A minibinder for a Herelleviridae baseplate protein

The starting design is a 63-residue minibinder that lays its third strand along the edge of a sheet in its target, a baseplate protein from the Herelleviridae phages.

Target sequence: MAIATETAHVSQAIAFSKRTDLWLELAKSSEWTDETEPDAESSSTTALTEPLVYAKVNQINLIYKKPSDDTSDDPSDVIIYGGQKWLPVGEADAYKNDAKFVLFTVSIDVGAVPTFSWRQSGIVDGVVLANGTTGVIATADKVTSVGNLYMYDNHVVNNYTDDMKLVISYVAEF

Starting design: SLKAIEVDYYIDKEGEKVVRIEIDQAAVKRLTKEEVKEYFKKKKEIIDKARKEGYLILQLVFV

Predicted complex (target, then binder):
Amino acid sequence: MAIATETAHVSQAIAFSKRTDLWLELAKSSEWTDETEPDAESSSTTALTEPLVYAKVNQINLIYKKPSDDTSDDPSDVIIYGGQKWLPVGEADAYKNDAKFVLFTVSIDVGAVPTFSWRQSGIVDGVVLANGTTGVIATADKVTSVGNLYMYDNHVVNNYTDDMKLVISYVAEF
Amino acid sequence: SLKAIEVDYYIDKEGEKVVRIEIDQAAVKRLTKEEVKEYFKKKKEIIDKARKEGYLILQLVFV
């Protein structure tokens, strides 16, 4: 059995950072059996079953951790995430910096969807909008099919009210 | 607990008022039932304060 090298993880992150067809799927309006303890995620899961809102990923950054021994001043494009400084990087410098992380950013403009609550968040491709529907944000009733679910998170309930713009960020490690 | 949430209020480069809420999902999953109730109360207080002060961009950052 062959083992994947760190180069393979960086290559996967690069590939995802170039995608233009990824969407955030927000799902599950129904309560967990215990709202303080969401169900555990499973790597065998292929779909979220109660989709609510789809929003196209509008910014993707290939990133790496700023080395702890790097005392240089932070650049203007430094990213603070999880109590850690991250630096965006282009493909040309990705391997030497071990850039195996991707920051996904999604924006849902004020009033784009009704007020809702969700308990699952996933990254999907293959989103097909219903005939006559266009744009980058859609309620699930306007989506006719979804392709692959690449990653997801089960979490305690989050609430969106339609008087605010919602910006969601996730970091994925490849 | 308070370690599961960090909040920052700032003005972005476009001049818009943003409330940034960073959520440590692993820390949330380790909370007791009473701590989850406090977590919900804290999130509501942060968002209510943000709305009252005109911070109408809610940035959720999931760790």

Binder residues Leu56, Leu58, Leu60 and Phe62 pair through their backbones with target Lys165, Val167 and Ser169. The binder's two helices meet the target around Asp153 to Asp163 and at the loop carrying target Thr36. All structures and outcomes here come from a computational model, so they are plausible predictions that no experiment has verified. Each candidate is compared with the current lead, initially the starting design.

The first candidate has glutamate in place of Leu56 and valine in place of Leu58. Both leucines pair with the target strand, and Leu58 rests against target Met164 and Leu166. Predicted binding is reduced. Val58 keeps those contacts, but Glu56 loses the backbone bond to target Lys165. Either that loss or valine's shorter reach could be responsible.

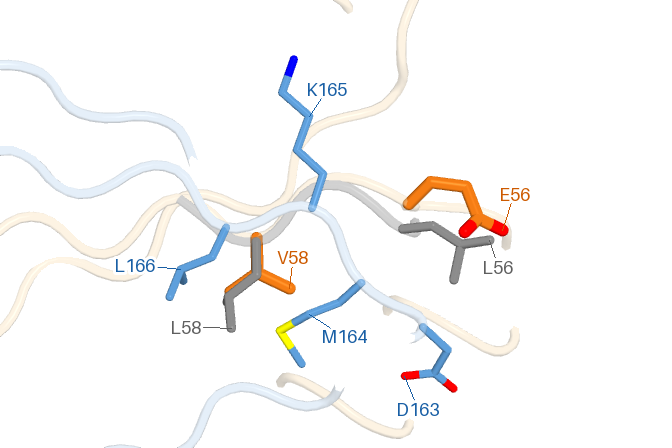
Glu56 and Val58 near target Asp163 to Leu166, with old side chains gray, new ones orange and target residues blue. Throughout, dashed lines are the polar contacts of just the one model drawn; the description keeps to bonds found in a majority of the models.

Next comes aspartate alone in place of Leu56, whose backbone bonds to target Lys165. Predicted binding is unchanged, and the lead stays. Asp56 keeps the bond, which suggests that this position contributes mainly through its backbone and can tolerate a negative charge.

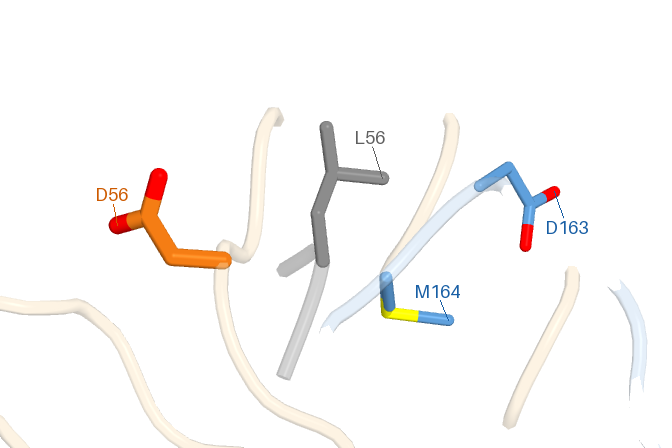
Aspartate in place of Leu56, near target Asp163 and Met164.

Another candidate puts leucine in place of Ala27 and isoleucine in place of Lys42, helical residues without steady target contacts. The pair is predicted to boost binding, and this becomes the current lead. Neither new side chain holds the target steadily, and binder Leu58 and Leu60 lose contact with target Met164 and Trp118, respectively. The contacts do not explain the gain, nor can either mutation be credited alone.

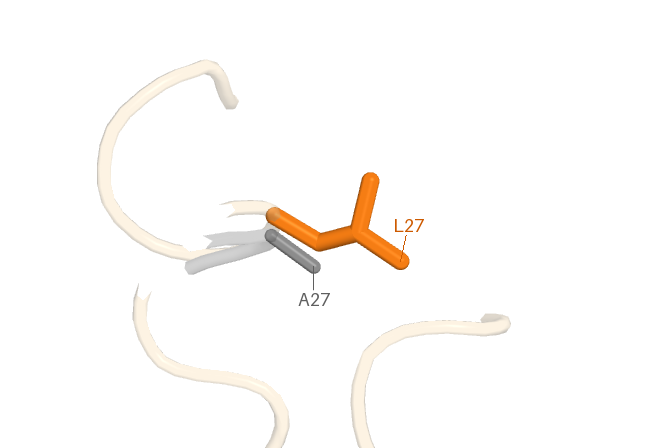
Leucine in place of Ala27, with no target residue close enough to draw.

On this new background, tryptophan goes in place of Tyr55, which grazes target Met164, and leucine in place of Ile57, which lies against target Lys165. The candidate ranks about level and is set aside. Trp55 still only brushes Met164, while Leu57 adds a contact with target Val167, apparently of little value.

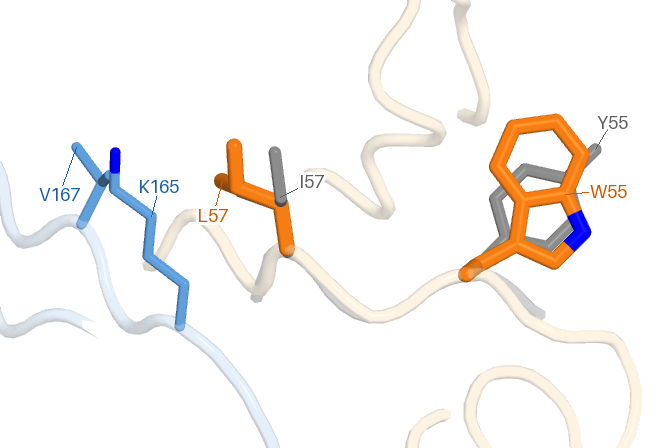
Trp55 and Leu57, shown with target Lys165 and Val167.

Asparagine in place of Lys29 is combined with isoleucine in place of Leu58. In the current lead, Lys29 forms salt bridges with target Glu41 and Asp153, and Leu58 touches target Leu166. This candidate comes out behind in the prediction. Asn29 offers only a hydrogen bond to Asp153, and the pose shifts so that Ile58 pairs with target Asp163 and Lys165. The lost charge and the altered strand pairing are both plausible costs.

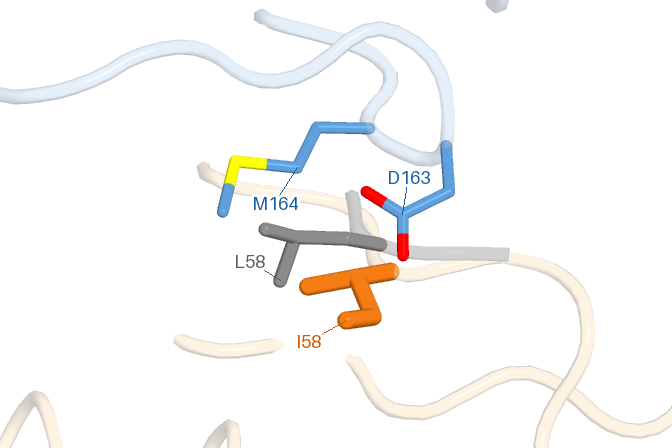
Isoleucine in place of Leu58 near target Asp163 and Met164, with the old binder laid onto the new pose.

Now alanine stands in place of Ile57, a neighbor of target Lys165, and valine in place of Leu58, a neighbor of target Leu166. Predicted binding is sharply reduced. Both smaller residues keep those neighbors, but binder Leu56 loses its backbone bond to Lys165 and binder Arg51 its hydrogen bond to target Thr161. Trimming adjacent side chains may loosen this end of the strand.

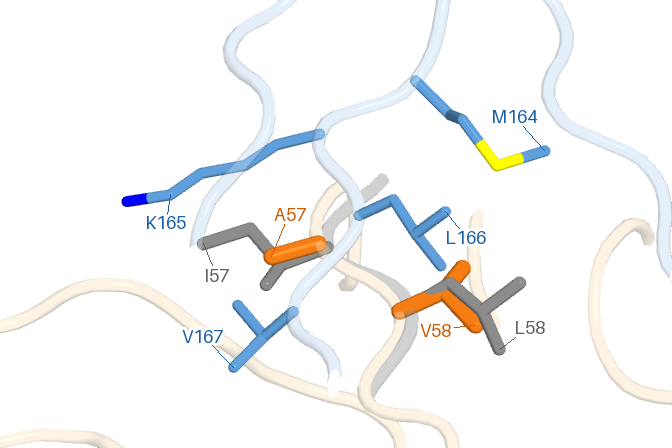
Ala57 and Val58 beside target Met164 to Val167.

The following candidate has tyrosine in place of Gln25, which hydrogen-bonds to target Asp153, and tryptophan in place of Leu56, which pairs with target Lys165. The prediction hardly moves, so neither is kept. Trp56 preserves the pairing. Tyr25 lies against target His155 and Val156 and bonds to target Asn158, while binder Lys43 loses its bond to target Val157. Gains and losses may cancel.

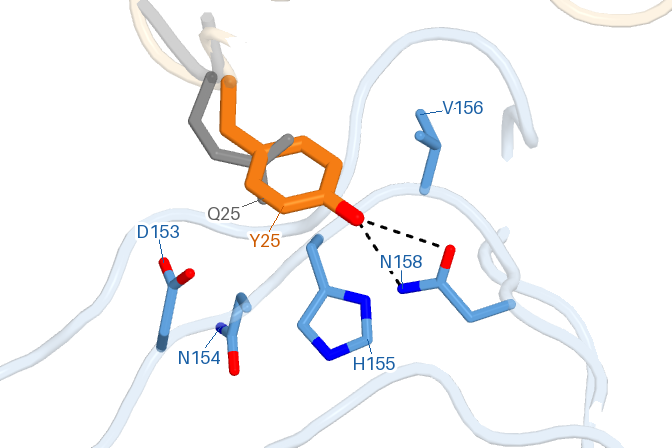
Tyrosine in place of Gln25, beside target Asp153 to Val156 and Asn158.

Methionine in place of Lys13, a loop residue with no steady target contact, accompanies phenylalanine in place of Leu60, which sits against target Leu166. The candidate ranks lower. Met13 stays clear of the target, and Phe60 retains the leucine's contact and backbone bonds. A rigid ring may fit less comfortably here, though the contacts show no clear cause.

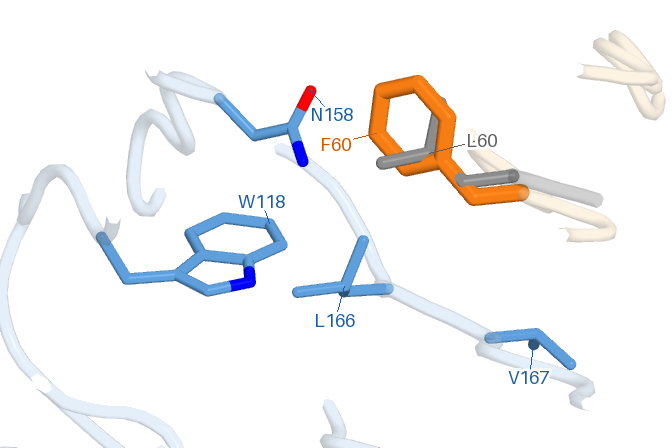
Phenylalanine in place of Leu60, among target Trp118, Asn158, Leu166 and Val167.

Serine goes in place of Ile23, which only skims target Asn158, and histidine in place of Gln25, the partner of target Asp153. The candidate falls far behind in the prediction. The model cannot place the binder reliably, so there are no new contacts to interpret. Since position 25 accepted tyrosine, one possibility is that Ile23 supports the binder's own fold, but histidine cannot be excluded.

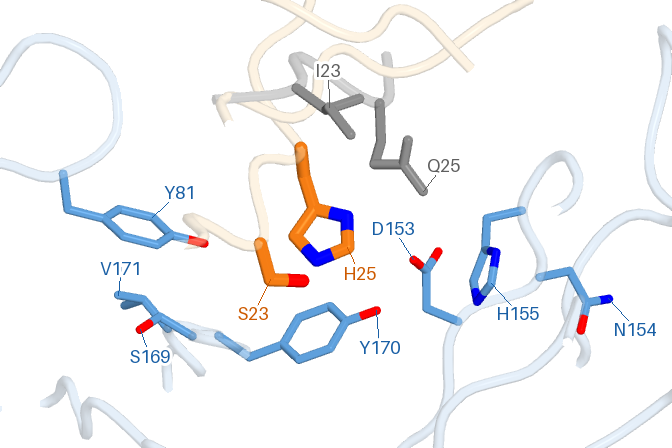
The Ser23 and His25 variant laid onto the earlier pose, near target Tyr81, Asp153 to His155 and Ser169 to Val171.

Asparagine is then tried in place of both Lys43 and Leu56. The lysine hydrogen-bonds to target Asn158 and the backbone of target Val157, and the leucine pairs with target Lys165. This is predicted to diminish binding greatly. Asn56 keeps its pairing, whereas Asn43 makes no lasting contact, and binder Lys29 loses its salt bridge to target Asp153. Given the tolerance of position 56, losing the lysine's reach is the likelier cause.

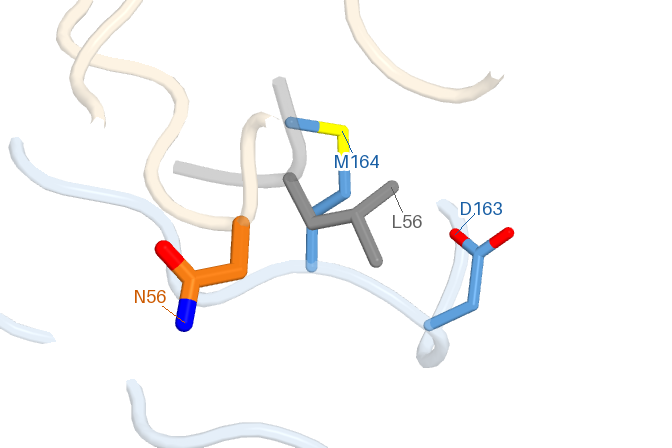
Asparagine in place of Leu56, near target Asp163 and Met164.

The next candidate carries methionine in place of Phe40, which covers target Val156 and Val157, and lysine in place of Arg51, which engages target Thr161 and Asp163. Predicted binding is essentially unchanged, and the lead stands. Met40 still touches Val156, and Lys51 reproduces both the hydrogen bond and the salt bridge. Either long, positive side chain seems able to serve at position 51.

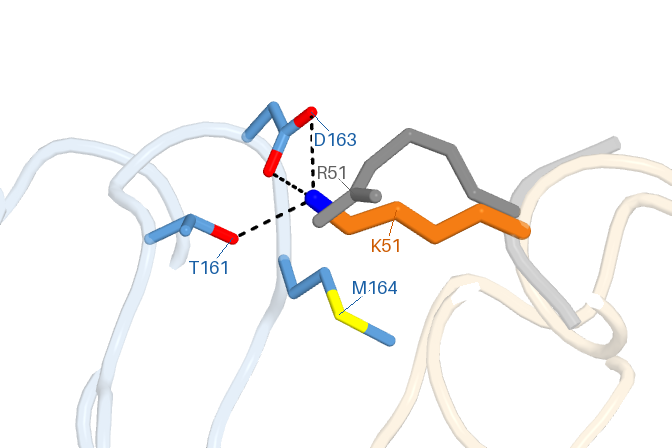
Lysine in place of Arg51, with target Thr161, Asp163 and Met164.

Glutamine in place of Leu56, the backbone partner of target Lys165, joins valine in place of Leu58, which contacts target Leu166. This candidate ranks lower, although the backbone bonds survive and Val58 touches both Met164 and Leu166 of the target. Every candidate with valine or isoleucine at 58 has fallen behind, hinting that branching next to the backbone suits this site less well than leucine does. None tests that change alone.

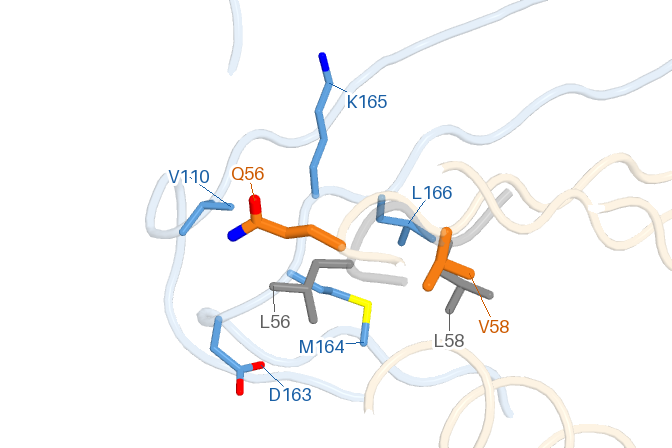
Gln56 and Val58, with target Val110 and Asp163 to Leu166.

Asparagine goes in place of Lys33, which leans on target Thr36, and alanine in place of Arg51, the partner of target Thr161 and Asp163. Predicted binding drops steeply. Asn33 keeps its contact and adds a hydrogen bond, but Ala51 loses both polar interactions, and the bridge from binder Lys29 to target Asp153 also disappears. Because lysine was tolerated at 51, the missing charge and reach probably matter most.

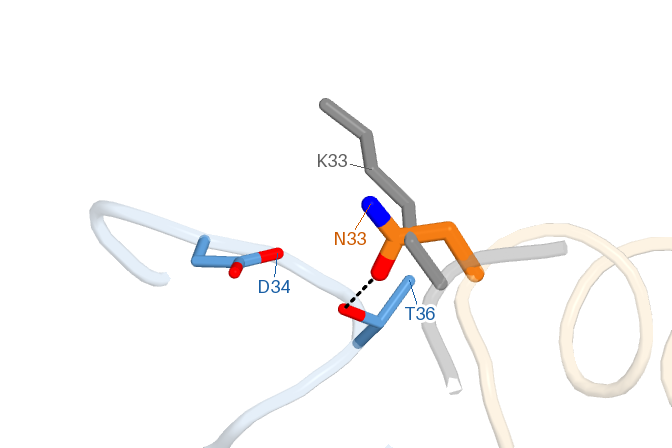
Asparagine in place of Lys33, near target Asp34 and Thr36.

A single mutation puts threonine in place of the binder's Val36, which touches the target's Thr36. It makes no appreciable difference to predicted binding and is not adopted. The similarly shaped threonine keeps the contact, so this spot does not appear to need a purely hydrophobic group.

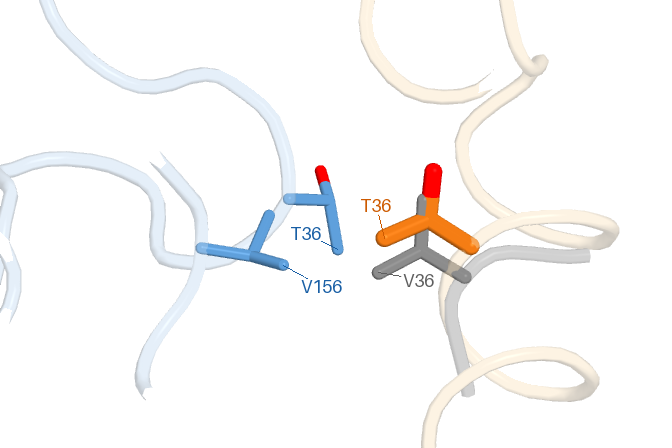
Threonine in place of binder Val36, beside target Thr36 and Val156.

Phenylalanine in place of Val36, next to target Thr36, is paired with glutamine in place of Phe40, over target Val156 and Val157. The candidate ranks about even, leaving the lead as it is. Gln40 makes only a glancing contact, while Phe36 spreads across target Glu35, Thr36 and Val156. The new ring may compensate for the one removed a helical turn away.

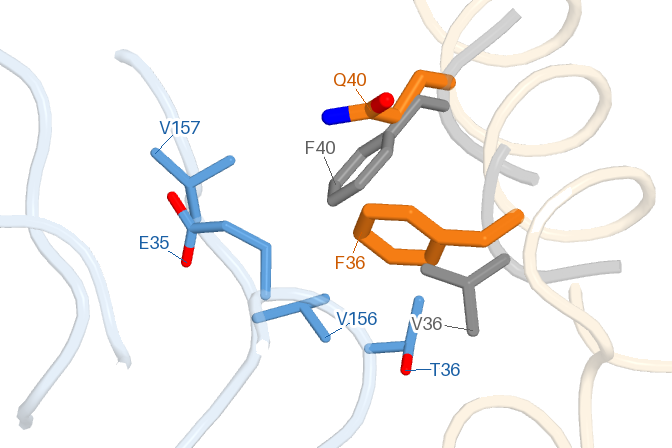
Phe36 and Gln40, with target Glu35, Thr36, Val156 and Val157.

Asparagine is tested in place of Lys13, which has no steady hold on the target. Predicted binding stays the same, and the lead is retained. Asn13 is equally uninvolved. This tolerance points toward Phe60 as the cost in the earlier candidate carrying Met13, without proving it.

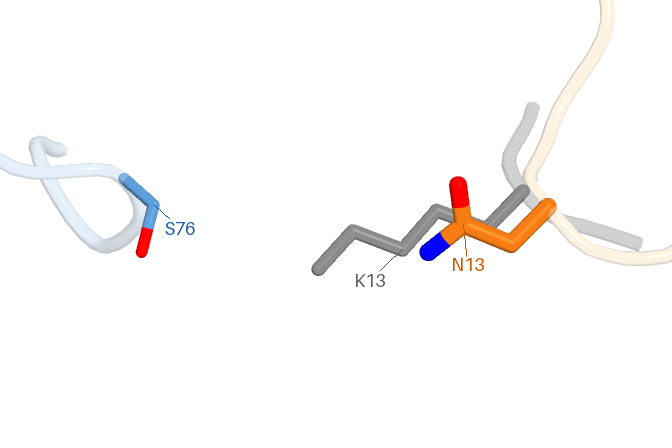
Asparagine in place of Lys13, near target Ser76.

Leucine goes in place of Lys43, which bonds to target Val157 and Asn158, and tryptophan in place of Ile47, which brushes target Met164. The candidate ranks much lower. Trp47 settles against Met164, but the leucine side chain cannot donate hydrogen bonds and has no steady contact. Both replacements of Lys43 accompany large predicted losses, implicating its long reach and amino group, although the bulky tryptophan may contribute.

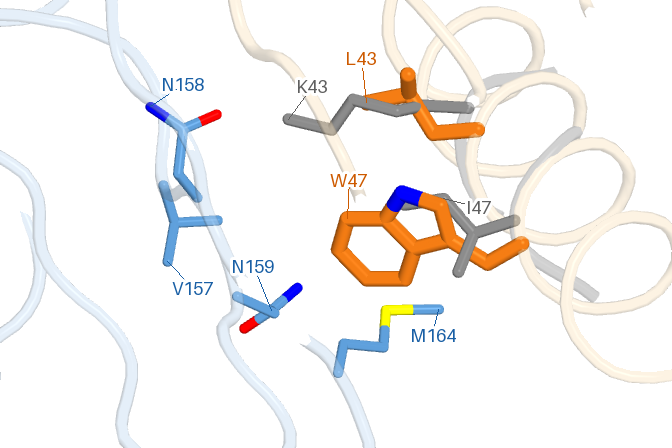
Leu43 and Trp47, with target Val157 to Asn159 and Met164.

Tyrosine in place of Phe40 adds a hydroxyl to the ring covering target Val156 and Val157. Predicted binding is unchanged, and the mutation is left behind. Tyr40 covers the same valines, and the hydroxyl seems to bring nothing useful.

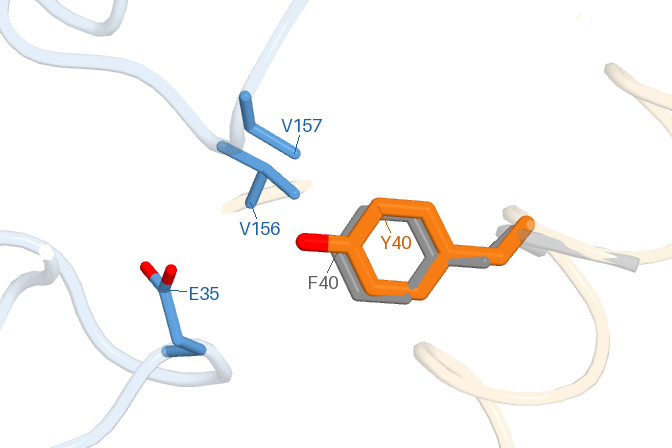
Tyrosine in place of Phe40, beside target Glu35, Val156 and Val157.

Leucine is placed at Gln59, a third-strand residue lying against target Val167. Predicted binding is improved, and the candidate becomes the current lead. The pose shifts as the strand pairing slips by one residue. Leu59 takes over the former role of Leu58, pairing with target Lys165 and Val167 and nestling against target Met164 and Leu166. Binder Arg20 and Glu22 lose their bonds to the target backbone, while binder Asp24 gains one to Gly82. Leucine probably suits the hydrophobic site better than glutamine would, favoring the new alignment.

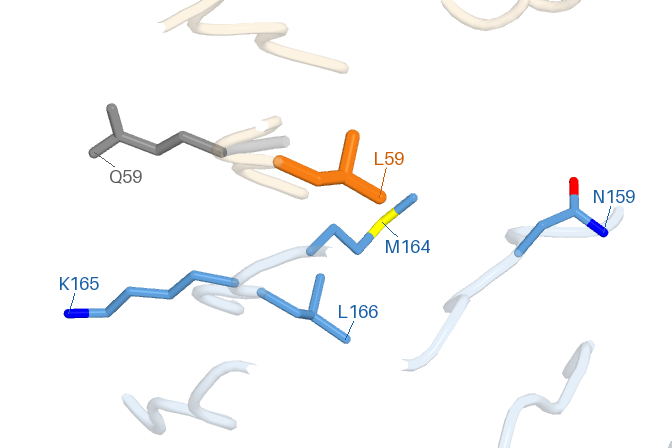
Leucine in place of Gln59 near target Asn159 and Met164 to Leu166, with the old binder laid onto the new pose.

This design is the best overall. It carries Leu27, Ile42 and Leu59, ranks far above the starting design, and has a confidently predicted interface.

Final design: SLKAIEVDYYIDKEGEKVVRIEIDQALVKRLTKEEVKEYFKIKKEIIDKARKEGYLILLLVFV

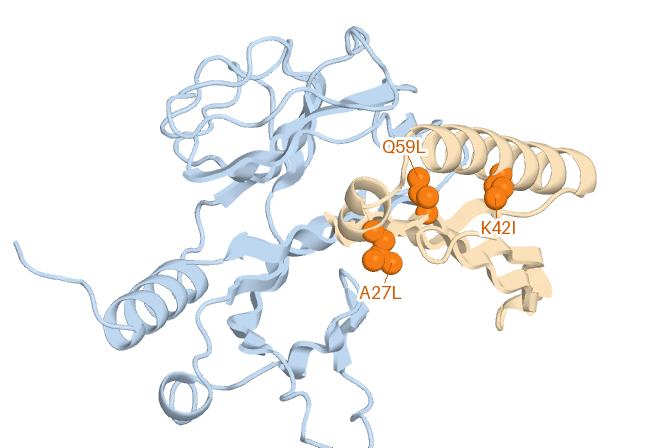
The final complex, with the target pale blue, the binder pale orange and side chains that differ from the start as orange spheres.

The predictions favor a binder that extends the target's sheet from Lys165 to Val171, here through Ile57, Leu59, Val61 and Val63, with hydrophobic side chains along the strand. Leucine is the favored residue facing target Met164 and Leu166, supplied by position 58 in the starting alignment and 59 in the final one. Binder Phe62 then lies against target Ile79 and Tyr81.

Around that strand, the predictions favor long, positive side chains: lysine at 43 for the target's Val157 backbone and neighboring asparagines, arginine or lysine at 51 for target Thr161 and Asp163, and probably lysine at 29 for target Glu41 and Asp153. Binder positions 13, 36, 40 and 56 look more forgiving, though they were tested only before the alignment changed.

The changes to avoid, inferred mostly from paired mutations, are short or uncharged residues at those positive positions, valine or isoleucine in the leucine site, a ring at the next strand position facing Leu166, and serine at 23 together with histidine at 25.